# An Antibody Against a Putative Pterin Dehydratase: Reading the Interface Residue by Residue

## The target and its site

Our target was a putative pterin-4-alpha-carbinolamine dehydratase from *Ephemeroptericola cinctiostellae*, and the sequence shown may be one domain of it. Enzymes of this family help regenerate the cofactor tetrahydrobiopterin.

Target sequence: MVDVSDELKNSVECLSGWDHDVLFSMIHKTFVFKNFNQAFGFMTRVALYAEQVNHHPDWRNAWNTVHVILTTVDVGGLTIKDVAMAEFMDGVHSQIQAF

The binder was an antibody Fv, a heavy-chain variable domain paired with a light-chain one. Residues are numbered straight along each chain as shown, not by an antibody scheme.

Starting design, the first incumbent: VH: DVQLQESGPSLVKPSQTLSLTCSVTGDSKRIYVLSWIRKFPGNRLEYMGYVDSDGDTKYNPSLKSRISITRDTSKNQYYLDLNSVTTEDTATYYCANEAGEYWGQGTLVTVSA VL: DIVLTQSPATLSVTPGNSVSLSCRASQSIFWFIHWYQQKSHESPRLLIKFVSNRESGIPSRFSGSGSGTDFTLSINSVETEDFGMYFCQQSSRNPLTFGGGTKLEIK

Here is the predicted structure of the unmutated complex.
């Protein structure tokens, strides 16, 4: 039986474009968009998902750029919720870039 | 509080394996990630790798074929093995916890024929 | 690998004066930068994490600033106990890397 911790670590390593801060147990990524409308639209769509799953990113937006940090504060590290959020964000980013 | 202390040989011959031990005393439950860092002559620091509380490791790619980090939780000890050393591996070796909150005193290892 | 370039390599200062130490990253590390102090014959000590967050027990004369690729450690009114080496470190991307260091010495 695979350790839940091992399964999580494998899932994190499969994330494309996400960097892992091993010192503080968080993953992070920068999303760049054509303009502010796209960046804010990305954040709005992610915010709806975040509320639905009760898991929220730590992020900053400046014009067309969104900087995201994901971690699970009450655990003090990464969980599958962080991976699911990262995958959702990547999907939204892809959809926006296709238009 | 937590104390870290490195131990091992101070002289190693080229092509041999450098083996070091990091002993943890005090509240060892506060160590979630144990890292090895080395400082070369000339003050350059290199992050070598770590082992976490699950026993999983991550190594600096420049060392991946030569480095092994292991632990013995029953002894509260962590081990560094560096294979096939050369004189370029001469450095002071440190163990440290995840955020660099606790560091060992360092141990100088000279690689010389 | 992300290269961190610290400047100057050596900084001479009279105690009581203020100094700034520079760390420049080869690519954006956002705010994933940390500063360490190493005095002679001592191990490194974490001073500041994530640009500006002082570690417990670090005097308020130490402060950090910057973003993206350009970061600064400032020491307001340097004291004799502050002389030694200062290193920046990034945790944004593996492998973790350190800067080459700045030596702070008495003028």
């Amino acid at each position: 039986m695979v350790d839940v911790s091992d399964e999580l670590k494998n899932s994190v390593e499969c994330l494309s474009g996400w960097d892992h801060d091993v010192l503080f147990s968080m993953i992070h990524k920068t999303f760049v968009f054509k303009n502010f409308n796209q960046a804010f639209g990305f954040m709005t769509r992610v915010a709806l998902y975040a509320e639905q799953v009760n898991h929220h990113p730590d992020w900053r937006n400046a014009w067309n750029t969104v900087h995201v940090i994901l971690t699970t504060v009450d655990v003090g590290g990464l969980t599958i919720k962080d991976v699911a959020m990262a995958e959702f964000m990547d999907g939204v980013h892809s959809q926006i870039q296709a238009f | 509080d937590v104390q870290l202390q490195e131990s091992g040989p101070s002289l190693v011959k080229p092509s041999q394996t450098l083996s070091l031990t990091c002993s943890v005393t005090g509240d060892s439950k506060r160590i979630y990630v144990l890292s090895w860092i080395r400082k070369f002559p000339g003050n350059r620091l290199e992050y070598m790798g770590y082992v976490d509380s699950d026993g999983d490791t991550k190594y600096n790619p420049s060392l991946k074929s030569r480095i092994s980090i292991t632990r013995d939780t029953s002894k509260n000890q962590y081990y560094l093995d560096l294979n096939s050393v050369t004189t370029e591996d001469t450095a002071t070796y440190y163990c440290a916890n995840e955020a660099g909150e606790y560091w060992g005193q360092g141990t100088l290892v000279t690689v010389s024929a | 690998d992300i290269v961190l370039t610290q400047s100057p390599a050596t900084l001479s200062v009279t105690p009581g004066n203020s100094v700034s130490l520079s760390c420049r990253a080869s690519q954006s590390i956002f705010w994933f930068i940390h500063w360490y102090q190493q005095k002679s014959h001592e191990s490194p000590r974490l001073l500041i994490k994530f640009v500006s967050n002082r570690e417990s027990g670090i005097p308020s004369r130490f402060s950090g600033s910057g973003s993206g690729t350009d970061f600064t450690l400032s020491i307001n009114s340097v004291e004799t106990e502050d002389f030694g080496m200062y290193f920046c470190q990034q945790s944004s991307r593996n492998p973790l890397t350190f800067g080459g260091g700045t030596k702070l010495e008495i003028k």

Every structure and every outcome here was computed; nothing was measured in a laboratory.

The site had three characters. At its centre, the target's Val22, Leu23 and Phe24 formed a greasy loop, with Met26 close by. On one side sat the target's Lys9, which heavy-chain Asp52, Asp54 and Asp56 met with salt bridges. On the other lay target strands carrying Asp19, Asp21, His28, Asp58, Arg60, His67 and Ile69, covered mostly by the light chain.

## Light-chain CDR-L1 and CDR-L3 over the strands

We began with light-chain F30Y/S91T. Phe30 had rested against the target's His28, Thr30 and His67, while Ser91 hydrogen-bonded to Asp21 and touched Leu23. The modelled interface deteriorated, and the incumbent stayed. The model no longer placed the binder reliably, so there were no new contacts to read and no way to say which mutation mattered.

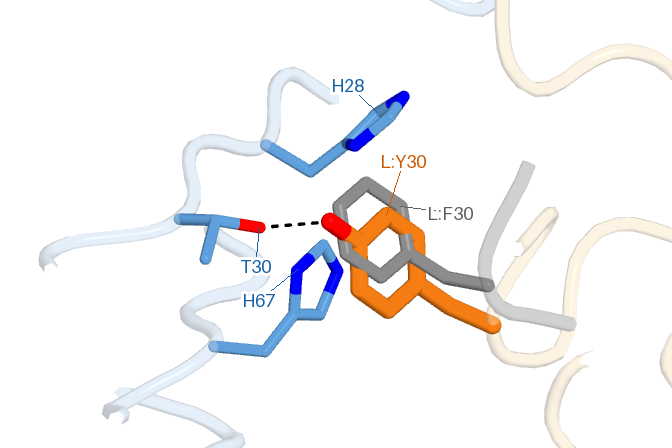
Light-chain F30Y beside target residues His28, Thr30 and His67, with the old side chain in gray, the new one in orange and the target in blue. Only one of the repeated predictions is pictured each time, with dashes for its possible hydrogen bonds; the description keeps to bonds found in a majority of the models.

Next came light-chain W31R/F32I. Trp31 had covered the target's Arg60, His67 and Ile69; Phe32 had lain against Asp21, Met26, His28 and Ile69. The modelled interface held level, so neither mutation was kept. Arg31 now formed a salt bridge with Asp58, and Ile32 kept its neighbours except Asp21. The whole pose shifted, however, and heavy-chain Asp54 lost its hydrogen bond to Ser5. Gains and losses may simply have offset each other.

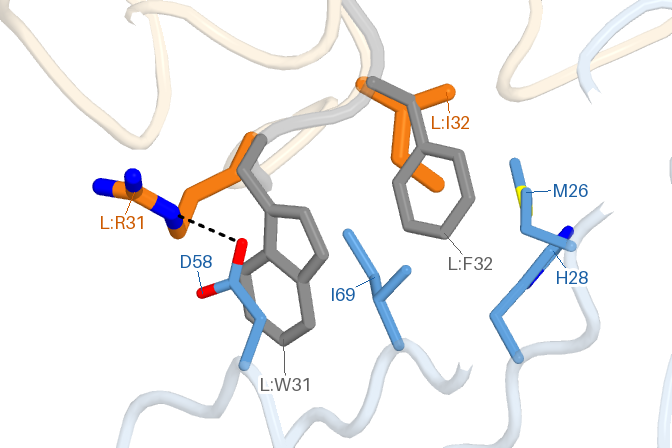
Light-chain F32I and W31R near target residues Met26, His28, Asp58 and Ile69, with the old binder laid onto the new pose.

Light-chain F30Y was then tested alone, again replacing the phenylalanine that sat by His28, Thr30 and His67. The modelled interface stayed about where it was, and the incumbent was retained. Tyr30 gained a hydrogen bond to the target's Thr30 and kept His67, but lost His28. The added polarity of the hydroxyl probably bought one contact at the price of another.

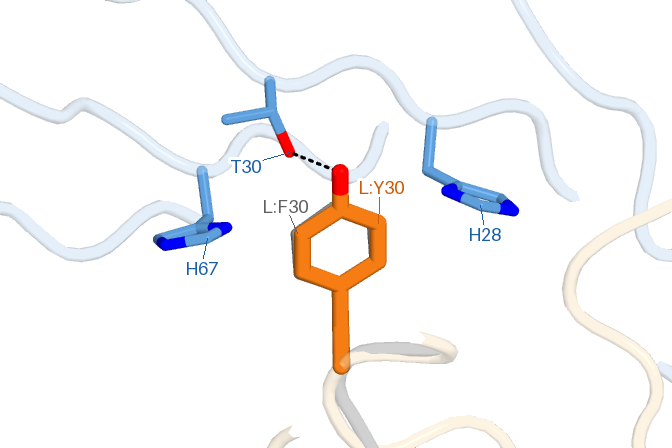
Light-chain F30Y beside target residues His28, Thr30 and His67.

A broader variant carried light-chain W31R/I33L/S92D/N94S. Trp31 had its contacts with Arg60, His67 and Ile69; Ile33 had no lasting target contact; Ser92 gave a backbone hydrogen bond to His28; Asn94 only grazed His20 and Val22. The modelled interface deteriorated, and the incumbent stood. No dependable pose came back, and with four mutations together the cause could not be assigned.

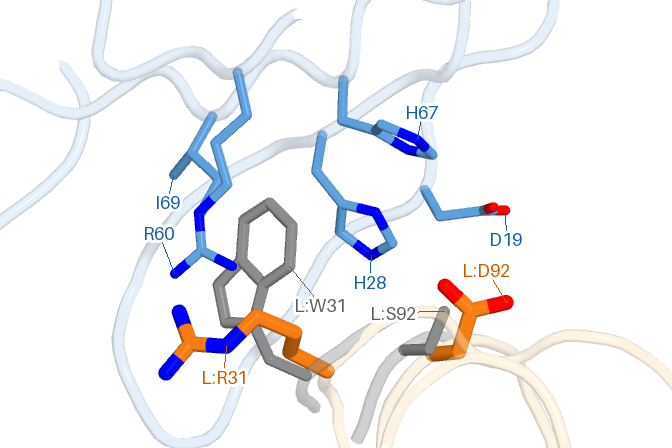
Light-chain W31R and S92D near target residues Asp19, His28, Arg60, His67 and Ile69, with the variant laid onto the earlier design's pose.

## CDR-H2 and the light-chain aromatics around the central loop

Heavy-chain Y50F was paired with light-chain S92D. Tyr50 had leaned on the target's Val22, and Ser92 had again offered its backbone to His28. The modelled interface deteriorated, so both mutations were dropped. The binder was not confidently placed. Phenylalanine differs from tyrosine only by a hydroxyl, and the known contacts did not show which change did the harm.

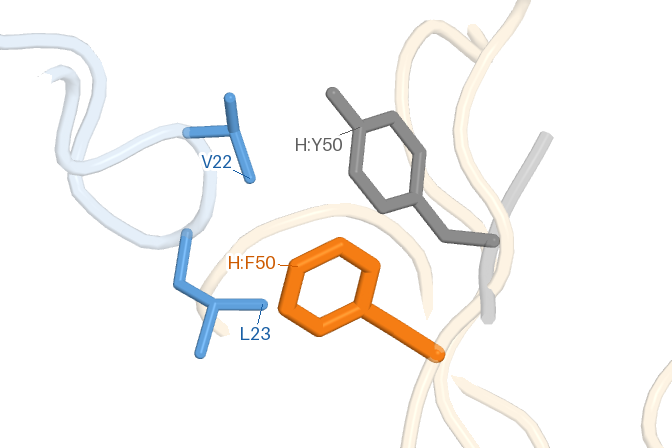
Heavy-chain Y50F beside target residues Val22 and Leu23.

Light-chain F32I/R54S followed. Phe32 had its place among Asp21, Met26, His28 and Ile69, whereas Arg54 had no steady partner on the target. The modelled interface deteriorated, and the incumbent was unchanged. The pose was again uncertain. Isoleucine had been tolerated beside W31R, so its loss of an aromatic ring could not be a complete explanation.

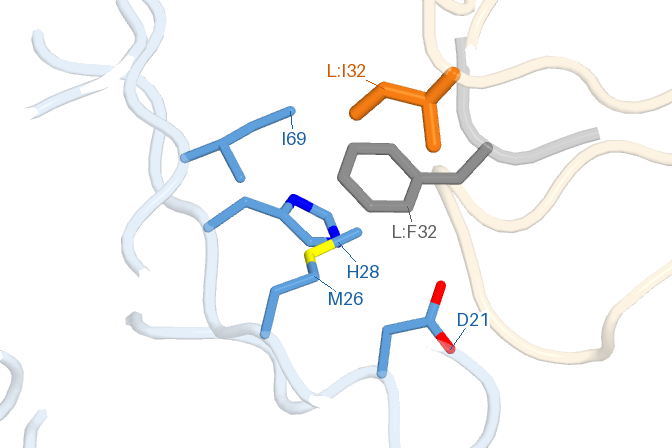
Light-chain F32I among target residues Asp21, Met26, His28 and Ile69.

Light-chain F32V/H34V altered two neighbours: Phe32, with the contacts just described, and His34, which lay against the target's Phe24. The modelled interface deteriorated, and the incumbent held its place. No trustworthy pose emerged. Both valines are smaller than what they replaced, so lost contact surface was a plausible reason, though the two were never separated.

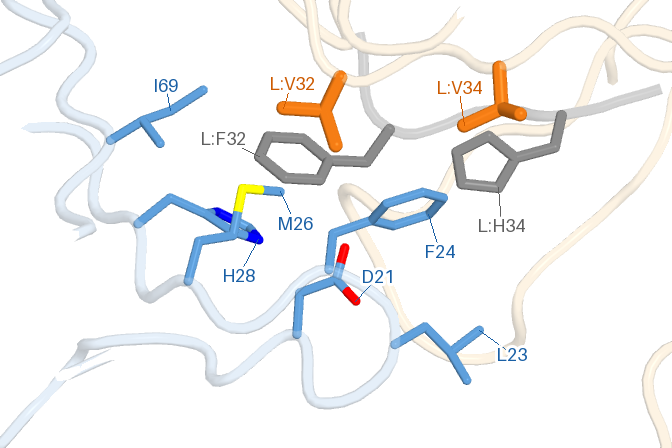
Light-chain F32V and H34V near target residues Asp21, Leu23, Phe24, Met26, His28 and Ile69.

## From Gly76 to Asp58

Heavy-chain Y32K was a single mutation in CDR-H1, at a tyrosine with no steady target contact. The modelled interface improved, and Lys32 entered the incumbent. The lysine made only slight contact with the target's Val75 and Gly76, while light-chain Arg93 lost its packing against Asp19 but kept its salt bridge there. Contacts this thin did not explain the gain.

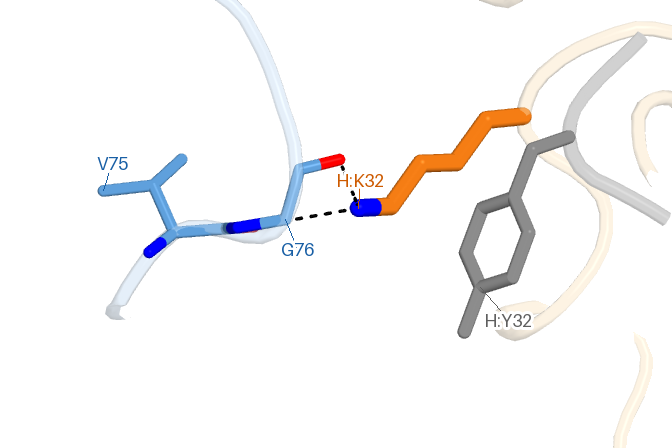
Heavy-chain Y32K beside target residues Val75 and Gly76.

On that background came light-chain H34T/S92K. His34 had faced Phe24, and Ser92 had its backbone hydrogen bond to His28. The modelled interface deteriorated by a large margin, and neither mutation was carried forward. The pose could not be trusted. Threonine offers less surface to Phe24 than histidine does, which may have contributed, but the lysine was present too.

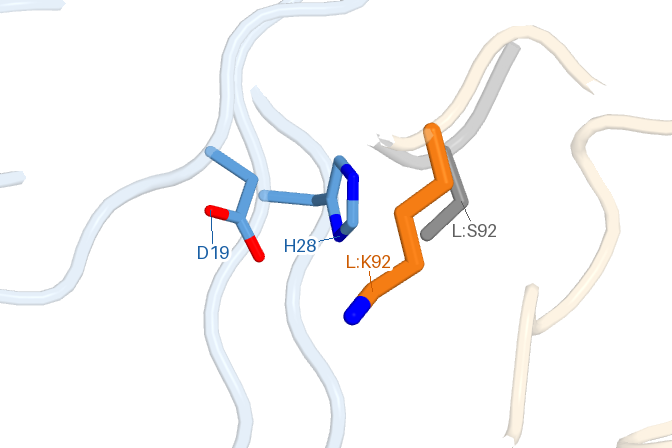
Light-chain S92K near target residues Asp19 and His28, with the variant laid onto the earlier design's pose.

Heavy-chain E98D was combined with light-chain W31R. Glu98 had skimmed the target's Val22 and Leu23; Trp31 had covered Arg60, His67 and Ile69. The modelled interface improved, and both mutations were kept. Arg31 formed a salt bridge with Asp58, although it also sat near the like-charged Arg60. Asp98 touched only Leu23, lightly. Charge pairing with Asp58 was the likelier benefit, but E98D was never tested apart.

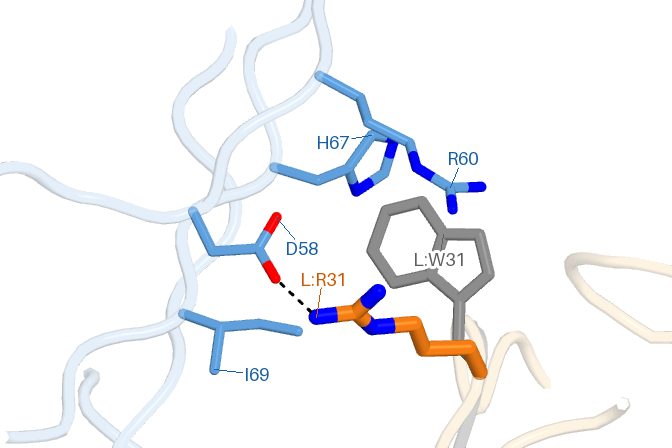
Light-chain W31R near target residues Asp58, Arg60, His67 and Ile69.

## Charged and aromatic positions on both chains

Heavy-chain K32F and light-chain R93H came together. Lys32 had brushed Gly76, and Arg93 had held a salt bridge with the target's Asp19. The modelled interface deteriorated, so the incumbent kept both basic residues. Phe32 found no steady contact, and His93 merely grazed Asp19. Histidine is usually a weaker positive partner than arginine, which probably cost the Asp19 contact.

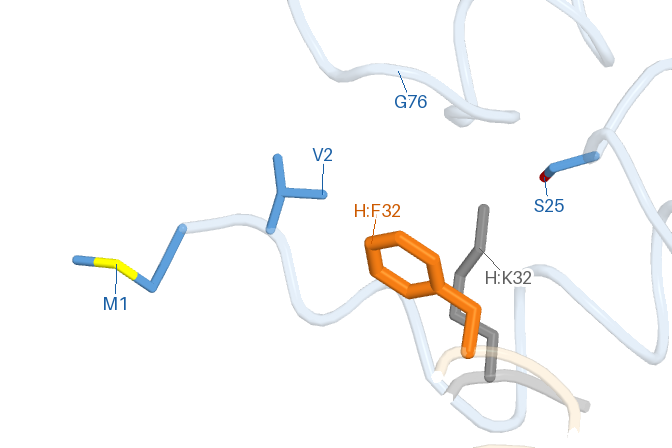
Heavy-chain K32F near target residues Met1, Val2, Ser25 and Gly76.

Heavy-chain D98Q/A99I joined light-chain F30N/F32T. Asp98 had lightly met Leu23, Ala99 had lain on Phe24, Phe30 had sat by His28, Thr30 and His67, and Phe32 by Asp21, His28 and Ile69. The modelled interface deteriorated severely, and all four mutations were set aside. No reliable pose remained. Replacing two aromatics with small polar residues probably gave up valuable contact surface, but the heavy-chain changes may have contributed.

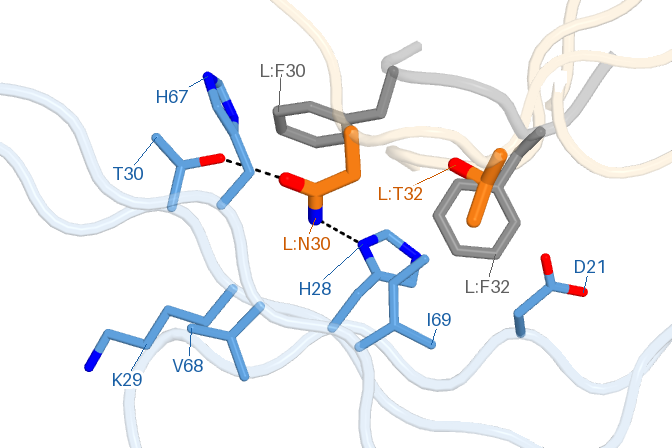
Light-chain F30N and F32T near target residues Asp21, His28, Lys29, Thr30, His67, Val68 and Ile69.

Heavy-chain R30W was paired with light-chain F30Y. Arg30 had no steady target contact; light-chain Phe30 still had His28, Thr30 and His67. The modelled interface improved, and both mutations joined the incumbent. Trp30 still made no steady contact, while Tyr30 settled against His67 and Ile69. F30Y alone had earlier been neutral in a different background, so the gain could not be credited to either mutation.

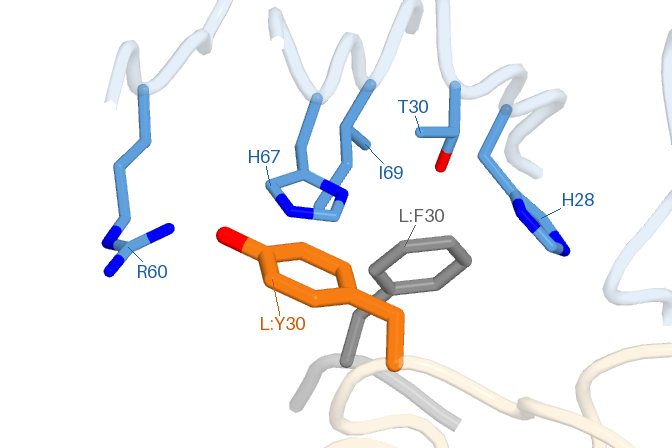
Light-chain F30Y near target residues His28, Thr30, Arg60, His67 and Ile69.

## CDR-L3 and CDR-H1 at the edges of the site

Heavy-chain Y50F returned with light-chain S92R. Tyr50 had its contact with Val22, and Ser92 its backbone hydrogen bond to His28. The modelled interface deteriorated greatly, and the incumbent stayed. The predicted placement was unreliable. A long, charged side chain at position 92 may have suited this spot poorly, yet Y50F clouded the reading.

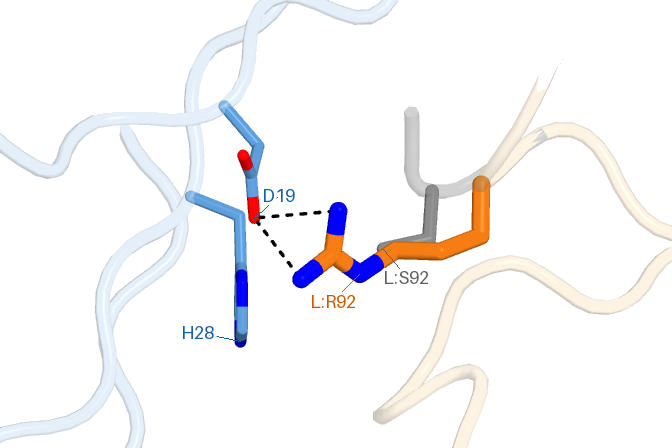
Light-chain S92R beside target residues Asp19 and His28.

Heavy-chain A99G accompanied light-chain S91T/S92A/R93K. Ala99 had rested on Phe24, Ser91 had bonded to Asp21 and touched Leu23, Ser92 had its backbone bond to His28, and Arg93 had paired with Asp19. The modelled interface improved, and all four mutations were adopted. Thr91 kept the Asp21 bond, Ala92 kept the backbone bond, and Lys93 kept the salt bridge while also packing against Asp19. Gly99 made only light contact with Leu23 and Phe24. Conserved polarity and charge probably preserved the anchors, but what produced the gain was unresolved.

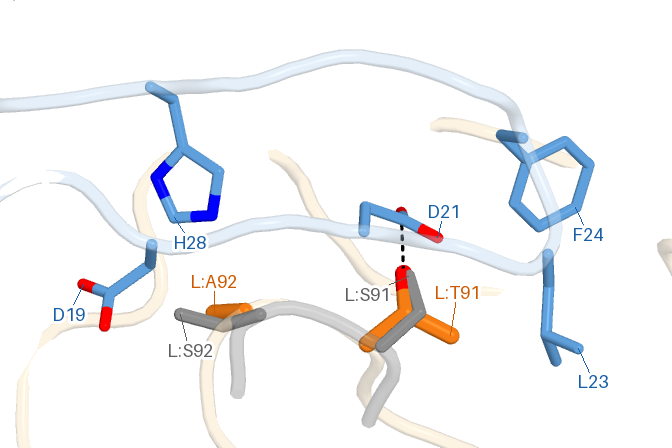
Light-chain S91T and S92A near target residues Asp19, Asp21, Leu23, Phe24 and His28.

Heavy-chain K32L/V33W altered CDR-H1. By now the side chain of Lys32 hydrogen-bonded to the backbone of Gly76, and Val33 brushed Val22 and Leu23. The modelled interface deteriorated sharply, and neither mutation was accepted. The pose was not dependable. Leucine's side chain cannot hydrogen-bond, a likely loss at position 32, though the bulky tryptophan may also have interfered.

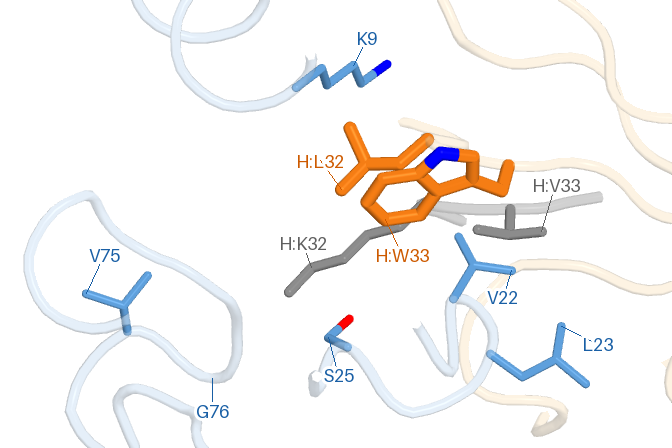
Heavy-chain V33W and K32L near target residues Lys9, Val22, Leu23, Ser25, Val75 and Gly76, with the variant laid onto the earlier design's pose.

## The final complex

The overall best was the incumbent carrying heavy-chain R30W/Y32K/E98D/A99G and light-chain F30Y/W31R/S91T/S92A/R93K. Its modelled interface was a large improvement on the start, predicted with moderate confidence.

Final design: VH: DVQLQESGPSLVKPSQTLSLTCSVTGDSKWIKVLSWIRKFPGNRLEYMGYVDSDGDTKYNPSLKSRISITRDTSKNQYYLDLNSVTTEDTATYYCANDGGEYWGQGTLVTVSA VL: DIVLTQSPATLSVTPGNSVSLSCRASQSIYRFIHWYQQKSHESPRLLIKFVSNRESGIPSRFSGSGSGTDFTLSINSVETEDFGMYFCQQTAKNPLTFGGGTKLEIK

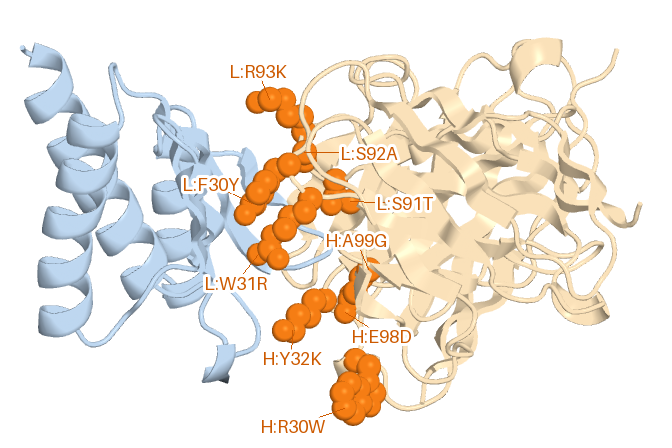
The whole final complex, with the target in pale blue, the binder in pale orange and the side chains that differ from the start as orange spheres.

## What this target wants from a binder

The predictions favored matching charge at the edges. Heavy-chain Asp52, Asp54 and Asp56 faced the target's Lys9 throughout, though none was mutated and Asp6 lay uncomfortably near. Light-chain position 93 favored a strong positive charge for Asp19: lysine served, whereas histidine came with a loss. Arginine at light-chain 31 reached Asp58, but its outcome varied with its companions. Lysine at heavy-chain 32 had the clearest support, having improved the prediction alone; phenylalanine and leucine there both accompanied losses.

Around the central loop, the predictions favored keeping light-chain Phe32 and His34 against Met26 and Phe24. Smaller replacements never helped, though none was tested alone. Light-chain position 30 favored an aromatic residue, either phenylalanine or tyrosine. Heavy-chain Tyr50 was best left alone, on confounded evidence.

Light-chain position 91 favored a small hydroxyl residue for Asp21, and position 92 a small uncharged one, since its bond to His28 came from the backbone. Aspartate, lysine and arginine at 92 all appeared in failed predictions, always with other mutations. At heavy-chain 99, glycine was accepted within a group, while isoleucine fell within a failing one. The guidance, then, was to keep the charges paired, the aromatics in place and position 92 small.